# Designing a nanobody against a DUF4440 protein

The target was a DUF4440 domain-containing protein from Sphingobacteriaceae.

Target sequence: MLSFCYSLGNAKIRQETVSDQRDEILSLSEKKWKWMMDRQIDSLHVLFDENIVSRQPEIRMDKAGQLDAIKNGNIRYKHINILETDIQIVDNISTLLTKVEFNFLGRKESEIKYVTEVYKKSSNDWKLILFQISPV

Starting nanobody, numbered sequentially rather than by an antibody scheme: QVQLQESGGGLVQPGGSLRLSCAASGSSFEIIVTGWYRQAPGKQREPVAISIDDDLTGYAEPVKGRFTISRDNAQNKVYLQMNSLKPEDTAVYYCWLVTENPVIFSWGQGTQVTVSS

The predicted pose of the binder on its target:
Amino acid sequence: MLSFCYSLGNAKIRQETVSDQRDEILSLSEKKWKWMMDRQIDSLHVLFDENIVSRQPEIRMDKAGQLDAIKNGNIRYKHINILETDIQIVDNISTLLTKVEFNFLGRKESEIKYVTEVYKKSSNDWKLILFQISPV
Amino acid sequence: QVQLQESGGGLVQPGGSLRLSCAASGSSFEIIVTGWYRQAPGKQREPVAISIDDDLTGYAEPVKGRFTISRDNAQNKVYLQMNSLKPEDTAVYYCWLVTENPVIFSWGQGTQVTVSS
Repeated sequence: MLSFCYSLGNAKIRQETVSDQRDEILSLSEKKWKWMMDRQIDSLHVLFDENIVSRQPEIRMDKAGQLDAIKNGNIRYKHINILETDIQIVDNISTLLTKVEFNFLGRKESEIKYVTEVYKKSSNDWKLILFQISPV
Repeated sequence: QVQLQESGGGLVQPGGSLRLSCAASGSSFEIIVTGWYRQAPGKQREPVAISIDDDLTGYAEPVKGRFTISRDNAQNKVYLQMNSLKPEDTAVYYCWLVTENPVIFSWGQGTQVTVSS
């Protein structure tokens, strides 16, 4: 996994930056799910890019729409279990693809979905620009 | 289901160009996210380019300015234009994509690109 380009002078810094970005994205996604379950609207507002697109099976929402759905309790997650993770970082864009087992409040059976999260780094912060939950 | 078929690889001299194609076939669908990875012998797979929702593209630093990802949603094709090729670009190139209606995550079989005199 570790790939150093020693001949480029600052290759170690470049490779560590990519590894740091992977850890940062994985941590942000974990925080995002916790914030969504706890309905921490202020934290989600900071994470979401102003032009975020949220796609949930048959509904496309902008930033205000996704925040309102969480704030109003239209979507209530009980537990999230990440089954598979694939992450790709290219330049200042990161794509996180996960297979996730969801448990919703008021339901006995879990649901398995694919989740696509795309982050864009502006200045010093990664912002979520695409959040897509898709059925299997 | 969505099946991916890459084409356009081959042997090319340093400084040359190749255009890779990735044809996606299956029932009606919409491509949302797509990209290219590459893997050289004895090395880990590394990302090359990504295209999101027709508006955003990203490129790995070694290929920035030389490679261009594009797509033709009407034909369900994804392209990678590779210019100013270097021996270091020698690898098997794989396309991948995520669709909507239905949602499918799919990977191609790969196409060999060899840059050699």

All structures and effects on binding described here came from computational prediction, not from laboratory measurement.

## The binding loops

Trial 1 made G58L in CDR2 of the starting nanobody, which had no reliable placement on the target and thus no assignable contacts. Modelled against the target, the variant showed a loss in affinity. Its placement was also uncertain, leaving the loss unexplained.

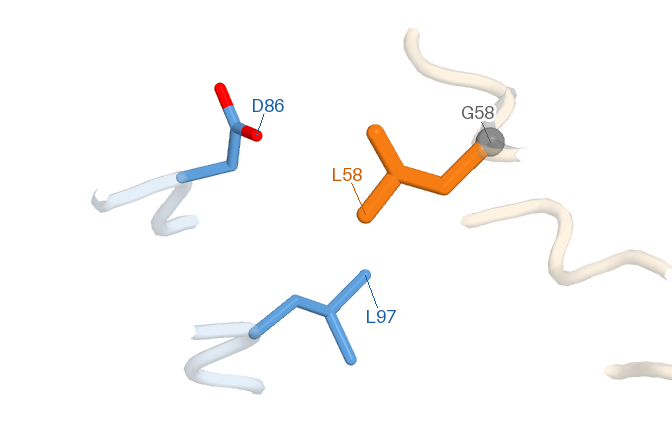
G58L near target D86 and L97, with the old binder overlaid on the new pose, the old side chain gray, the new one orange and target residues blue. The close-ups each come from a single predicted structure, whose polar contacts are dashed; the discussion ignores those that don't recur across predictions.

Trial 2 made E100I/V103I at two CDR3 positions without known partners. Judged against the starting design, the pair conferred diminished predicted binding. No credible pose emerged, and the effects of removing a charge and enlarging a hydrophobic side chain could not be separated.

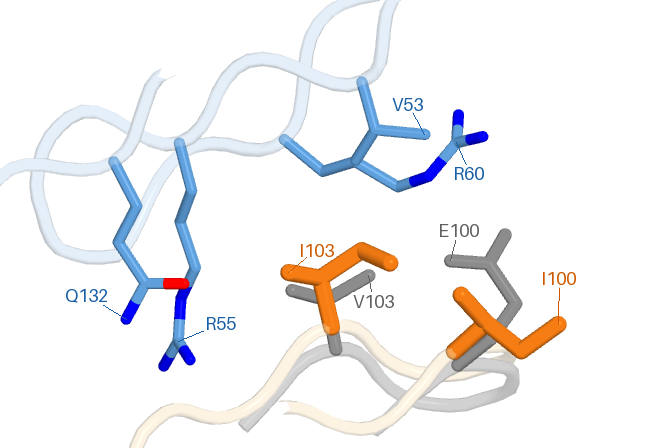
E100I/V103I overlaid near target V53, R55, R60 and Q132.

Trial 3, I32Q/I52W, replaced isoleucines in CDR1 and CDR2, neither with defined contacts. Predicted binding went down. The complex remained too uncertain to implicate either the polar glutamine or the bulky tryptophan.

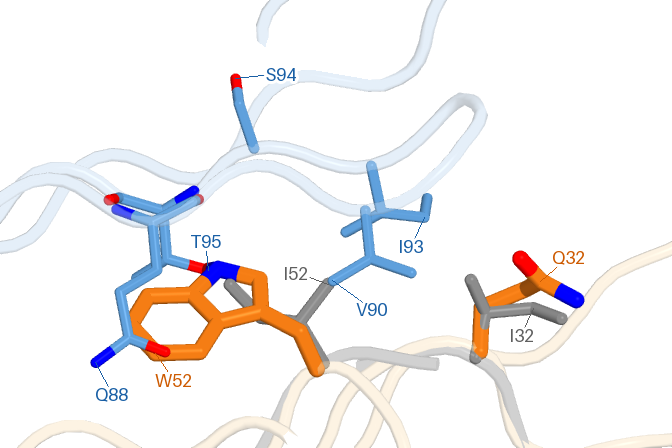
I32Q/I52W overlaid near target Q88, V90, I93 and T95.

Trial 4, W96S, removed a large aromatic ring of unknown role from the base of CDR3. On balance, computed binding was essentially unaffected. The nanobody still lacked a dependable pose, and W96 was kept.

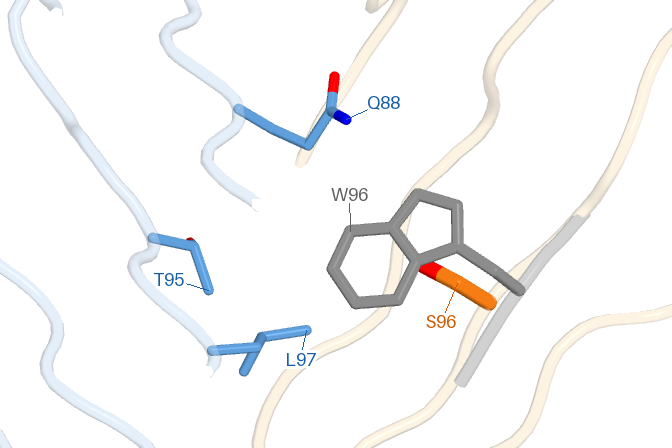
W96S near target Q88, T95 and L97.

Trial 5, D53S/G58N/V98T, put neutral polar side chains at CDR2 and CDR3 positions whose contacts were undefined. The variant showed a predicted loss in affinity, with no trustworthy interface to explain it.

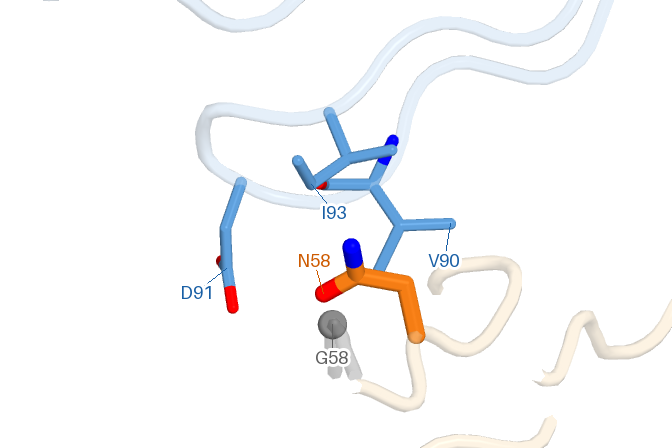
G58N near target V90, D91 and I93.

Trial 6, I32D/I50H/F105K, exchanged a hydrophobic residue in each loop, none with an established partner, for a polar or charged one. Relative to the start, the set conferred weaker modelled binding. Lost hydrophobic surface may have mattered, but the pose was too doubtful to tell.

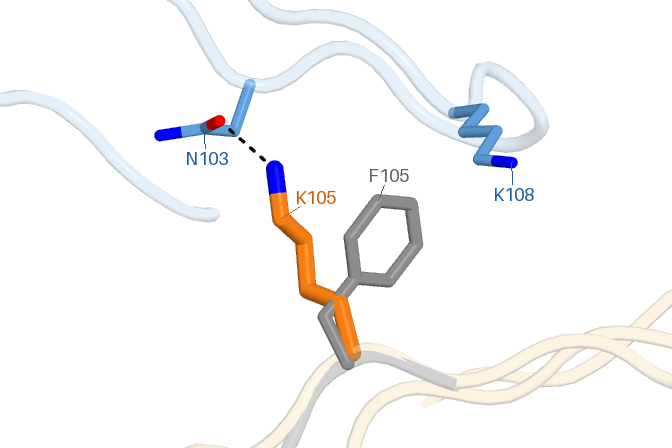
F105K overlaid near target N103 and K108.

Trial 7, V103M, replaced a CDR3 valine without assigned contacts by the longer, more flexible methionine. Predicted binding went up, and the variant became the current lead. The nanobody could now be placed on the target, although M103 made no consistent contact that would explain the gain.

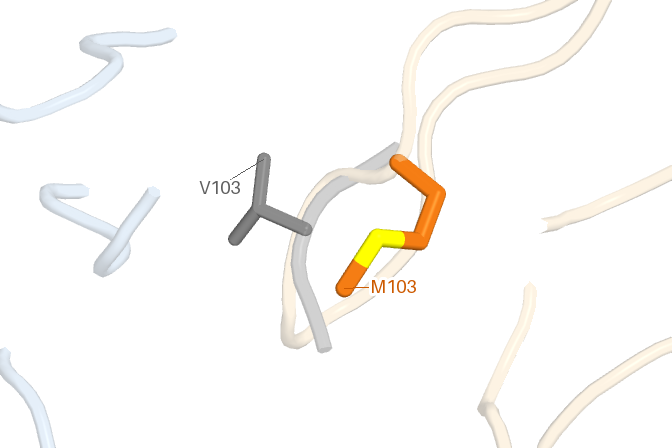
V103M overlaid, with no target residue near enough to draw.

## Around target I93 and V118

Trial 8, D54Q, neutralized a CDR2 aspartate that had no regular partner. The net result was no appreciable change in predicted binding, so D54 stayed. Q54 was equally unengaged, which probably explained the tolerance. Elsewhere, binder F105 came to rest against target D86 without evident benefit.

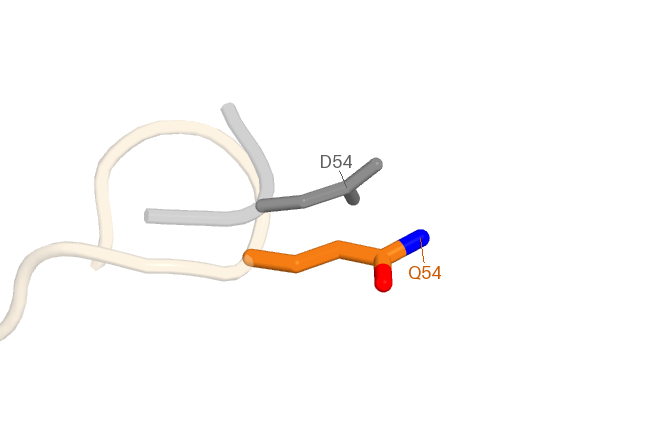
D54Q, with no target residue near enough to draw.

Trial 9, V33A, shortened a CDR1 residue that grazed target T95, V118 and L130. The variant showed about the same computed affinity and was not retained. A33 made no lasting contact and the pose shifted: binder I52 left target I93, while binder M103 met target R55, Q56 and Q132. These changes may have offset one another.

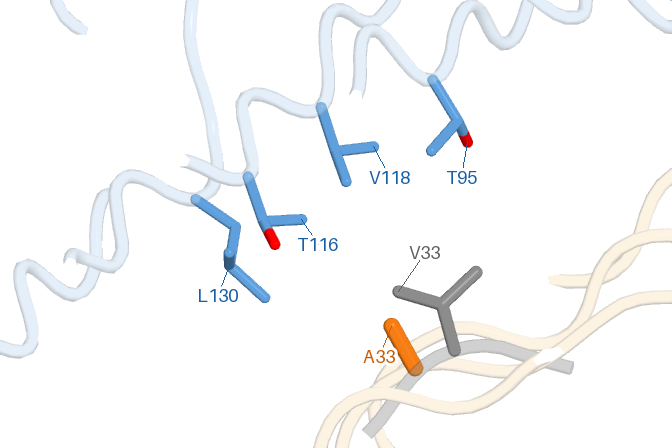
V33A near target T95, T116, V118 and L130.

Trial 10, L56V, altered a CDR2 leucine that lay against target I93 and K120. Compared with the current lead, it conferred greatly diminished predicted binding. The nanobody lost its reliable placement, suggesting that this position helped to seat it.

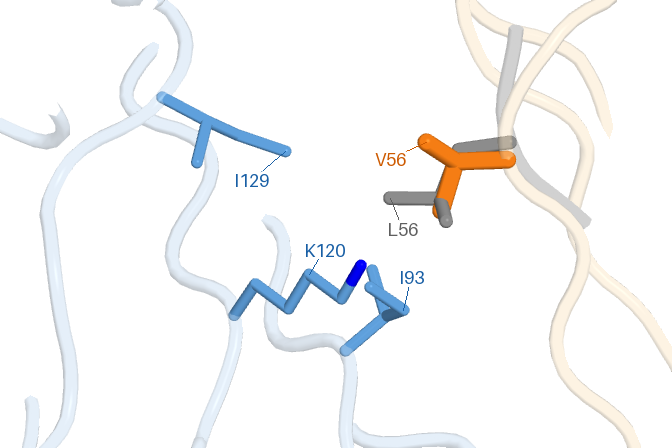
L56V near target I93, K120 and I129.

Trial 11, L56T/E100D, changed the same leucine together with a CDR3 glutamate that formed a backbone hydrogen bond to target S134. Predicted binding rose sharply, and both substitutions entered the current lead.

T56 only brushed target I93, K120 and I129, D100 lightly touched target R55 and Q132, and binder W96 lost contact with target Q88. These contacts did not account for so large a gain. Threonine and valine are similarly small and branched, so shape alone was unlikely to explain both trials. The threonine hydroxyl may have suited the nearby lysine, or D100 may have benefited from the arginine's positive charge, but neither substitution was tested alone.

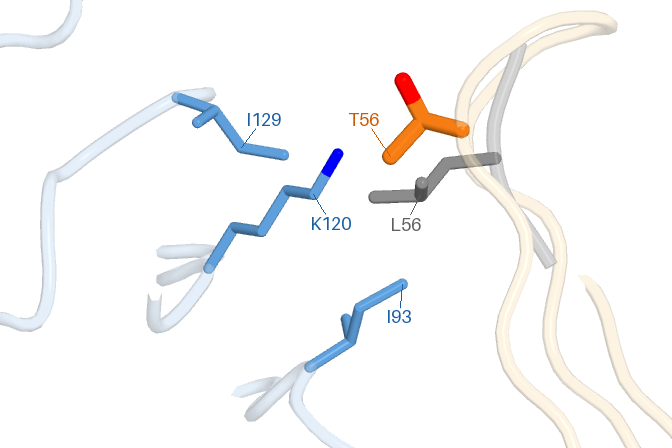
L56T near target I93, K120 and I129.

## Around target Y114, Q132 and R55

Trial 12, M103R, replaced the CDR3 methionine, which by now rested on target Y114. The result was poorer predicted binding, and methionine was kept. R103 found no stable partner. A charged group is costly to remove from water, which may have kept arginine from settling where the nonpolar methionine had.

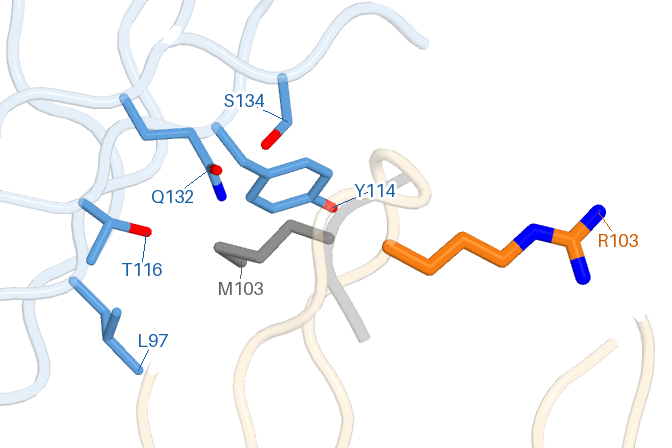
M103R near target L97, Y114, Q132 and S134.

Trial 13 made E30D/D53E/I104S across all three loops. Binder E30 had formed salt bridges with target R55 and R60, whereas D53 and I104 had no persistent contacts. The variant showed a gain in modelled affinity and became the current lead.

D30 kept the bridge to target R55, E53 paired with both arginines, and S104 skimmed target L97. Binder V33 also settled against target T95, and binder F105 against target D86 and Q88. Glutamate is one methylene longer than aspartate, which plausibly let position 53 reach the basic patch, although the gain could be assigned only to the whole set.

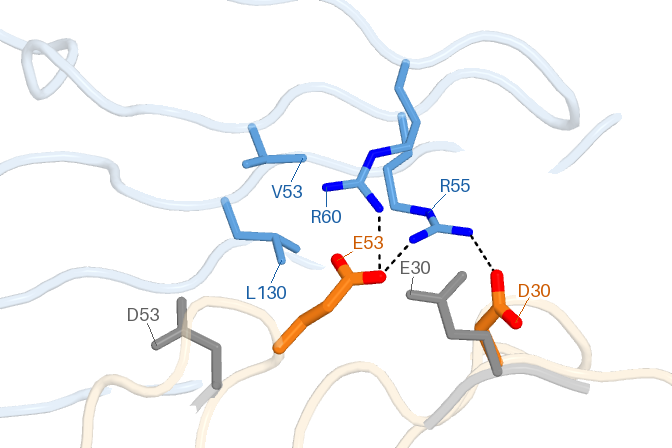
E30D/D53E near target V53, R55, R60 and L130.

Trial 14 made V98I/M103R in CDR3. V98 had contacted target L97, and M103 now lay along target Y114, Q132, I133 and S134. Against the current lead, the pair conferred no clear change in predicted binding and was not adopted.

I98 reached target T116 as well as L97, while R103 again lacked a steady partner and the recent contacts of binder V33 and F105 disappeared. The larger isoleucine may have compensated for the arginine, or this lead may have depended less on methionine.

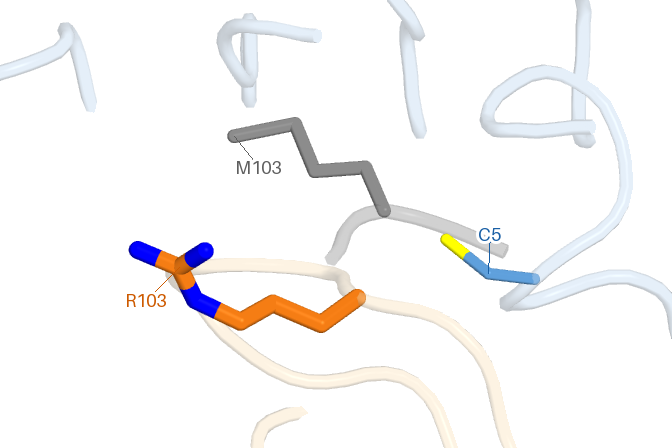
M103R overlaid near target C5.

Trial 15, T99S, removed a methyl group from a CDR3 residue that formed a backbone hydrogen bond to target Q132. Computed binding went down, so T99 remained. The hydrogen bond vanished, binder D30 and I32 parted from target R55, and binder V98 left target L97. New contacts between binder M103 and target L97, V115 and T116 did not make up the difference. Since serine has the same backbone atoms, threonine's branch probably helped to hold the loop in shape.

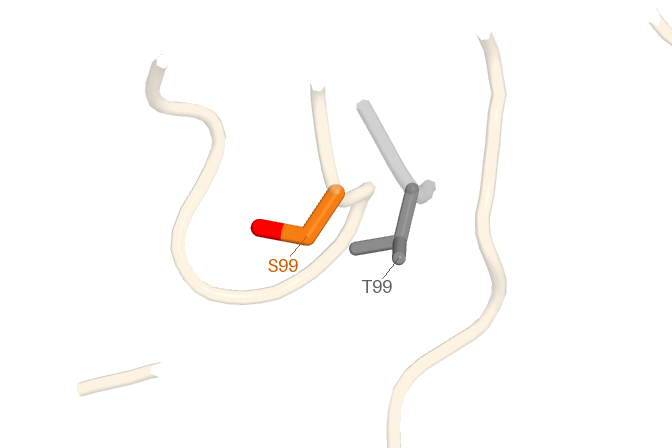
T99S, with no target residue near enough to draw.

## The strands bearing target Q88, I93 and L97

Trial 16 made I52L/D54Q in CDR2. I52 had nestled against target I93 and V118, while D54 had no regular contact. The outcome was far poorer predicted binding, and the pair was discarded.

L52 kept both partners and added target I129, Q54 stayed unengaged, and binder V98 lost target L97. D54Q alone had been neutral in an earlier lead, making I52L the likelier cause. Leucine branches farther from the backbone and may have altered the fit, but the contacts did not explain the size of the loss.

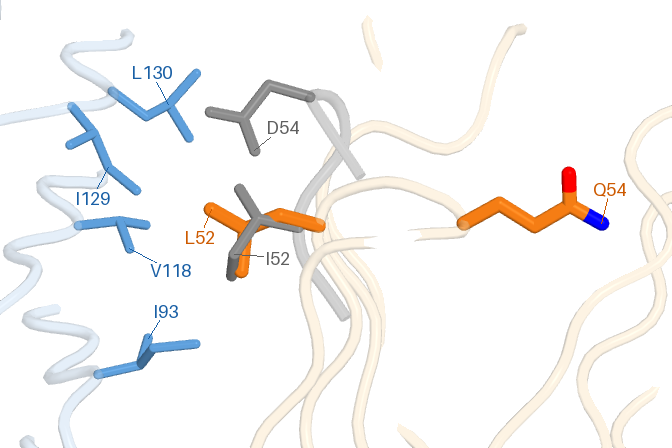
I52L/D54Q near target I93, V118, I129 and L130.

Trial 17 made E53S/T57I/S104Y. In CDR2, E53 had bridged target R55 and R60 and T57 had grazed target I93; in CDR3, S104 had just reached target L97. The variant showed a predicted loss in affinity and was set aside.

S53 lost both salt bridges, and I57 still only grazed target I93. Y104 pressed against target L97, but binder F105 lost target D86, Q88 and T95. The missing charge was a plausible cause, though crowding by tyrosine could also have contributed.

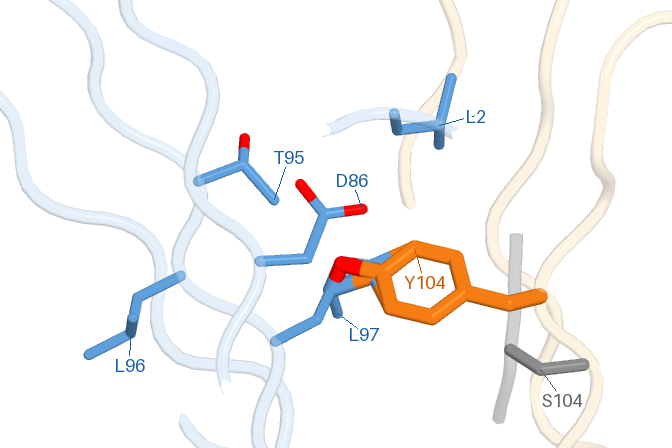
S104Y near target D86, T95, L96 and L97.

Trial 18, F105T, removed a CDR3 ring that spanned target D86, Q88, T95 and L97. Judged against the current lead, it conferred little or no change in predicted binding, and F105 was kept. T105 made only a glancing contact with target L97, so the ring's broad footprint apparently contributed little, perhaps because much of that surface was polar.

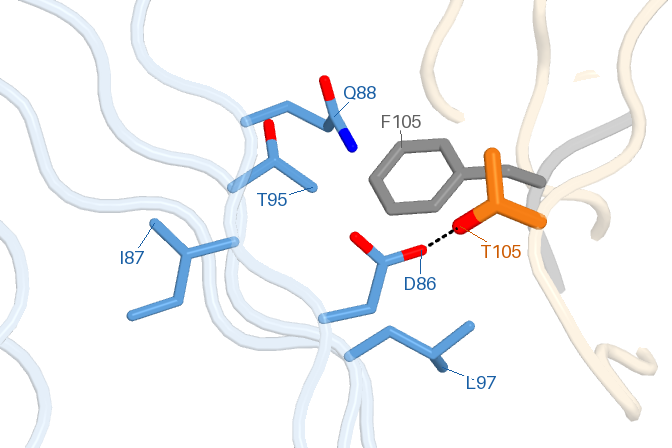
F105T near target D86, Q88, T95 and L97.

## The interface as a whole

The best design came from trial 13 and carried E30D/D53E/L56T/E100D/V103M/I104S. It was predicted to bind far better than the starting nanobody, with a confidently modelled interface.

Final sequence: QVQLQESGGGLVQPGGSLRLSCAASGSSFDIIVTGWYRQAPGKQREPVAISIEDDTTGYAEPVKGRFTISRDNAQNKVYLQMNSLKPEDTAVYYCWLVTDNPMSFSWGQGTQVTVSS

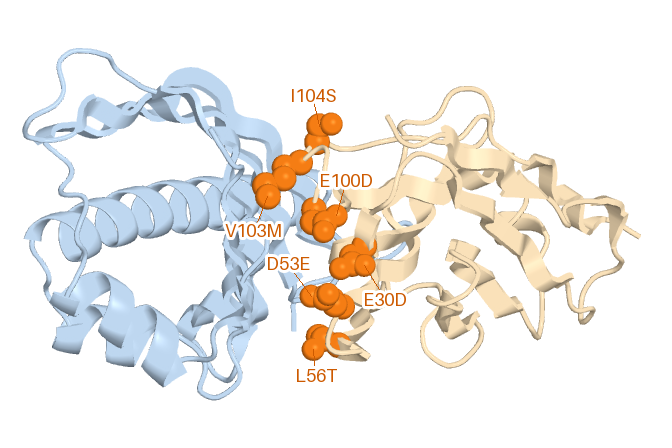
The final complex, with the target pale blue, the binder pale orange and side chains that differ from the start as orange spheres.

The predictions favored acidic side chains facing the target's basic patch. In the final model, binder D30, E53 and D100 all formed salt bridges with target R55, and E53 also reached target R60. These substitutions arrived in combinations, so their individual worth remained uncertain.

Across the target's strands, the favored design used aliphatic side chains: binder I32 against target R55, L130 and Q132, I50 against target V90 and I93, I52 against target I93 and V118, and V98 against target L97. Binder T56 now sat against target I93 and K120. In CDR3, the predictions preferred threonine at 99, with its backbone bond to target Q132, and flexible, nonpolar methionine at 103, beside target Y114. Binder Y37 hydrogen-bonded to target Q88, P47 met target V90, and Y59 and K64 engaged target D91, although none of these four was varied.

The predictions argued against valine at binder position 56, serine at 99 and arginine alone at 103, and less directly against leucine at 52 or removing the charge at 53. They tolerated alanine at 33, glutamine at 54 and threonine at 105, making those positions the likelier places to accept change while the acidic cluster and the aliphatic contacts around position 52 were preserved.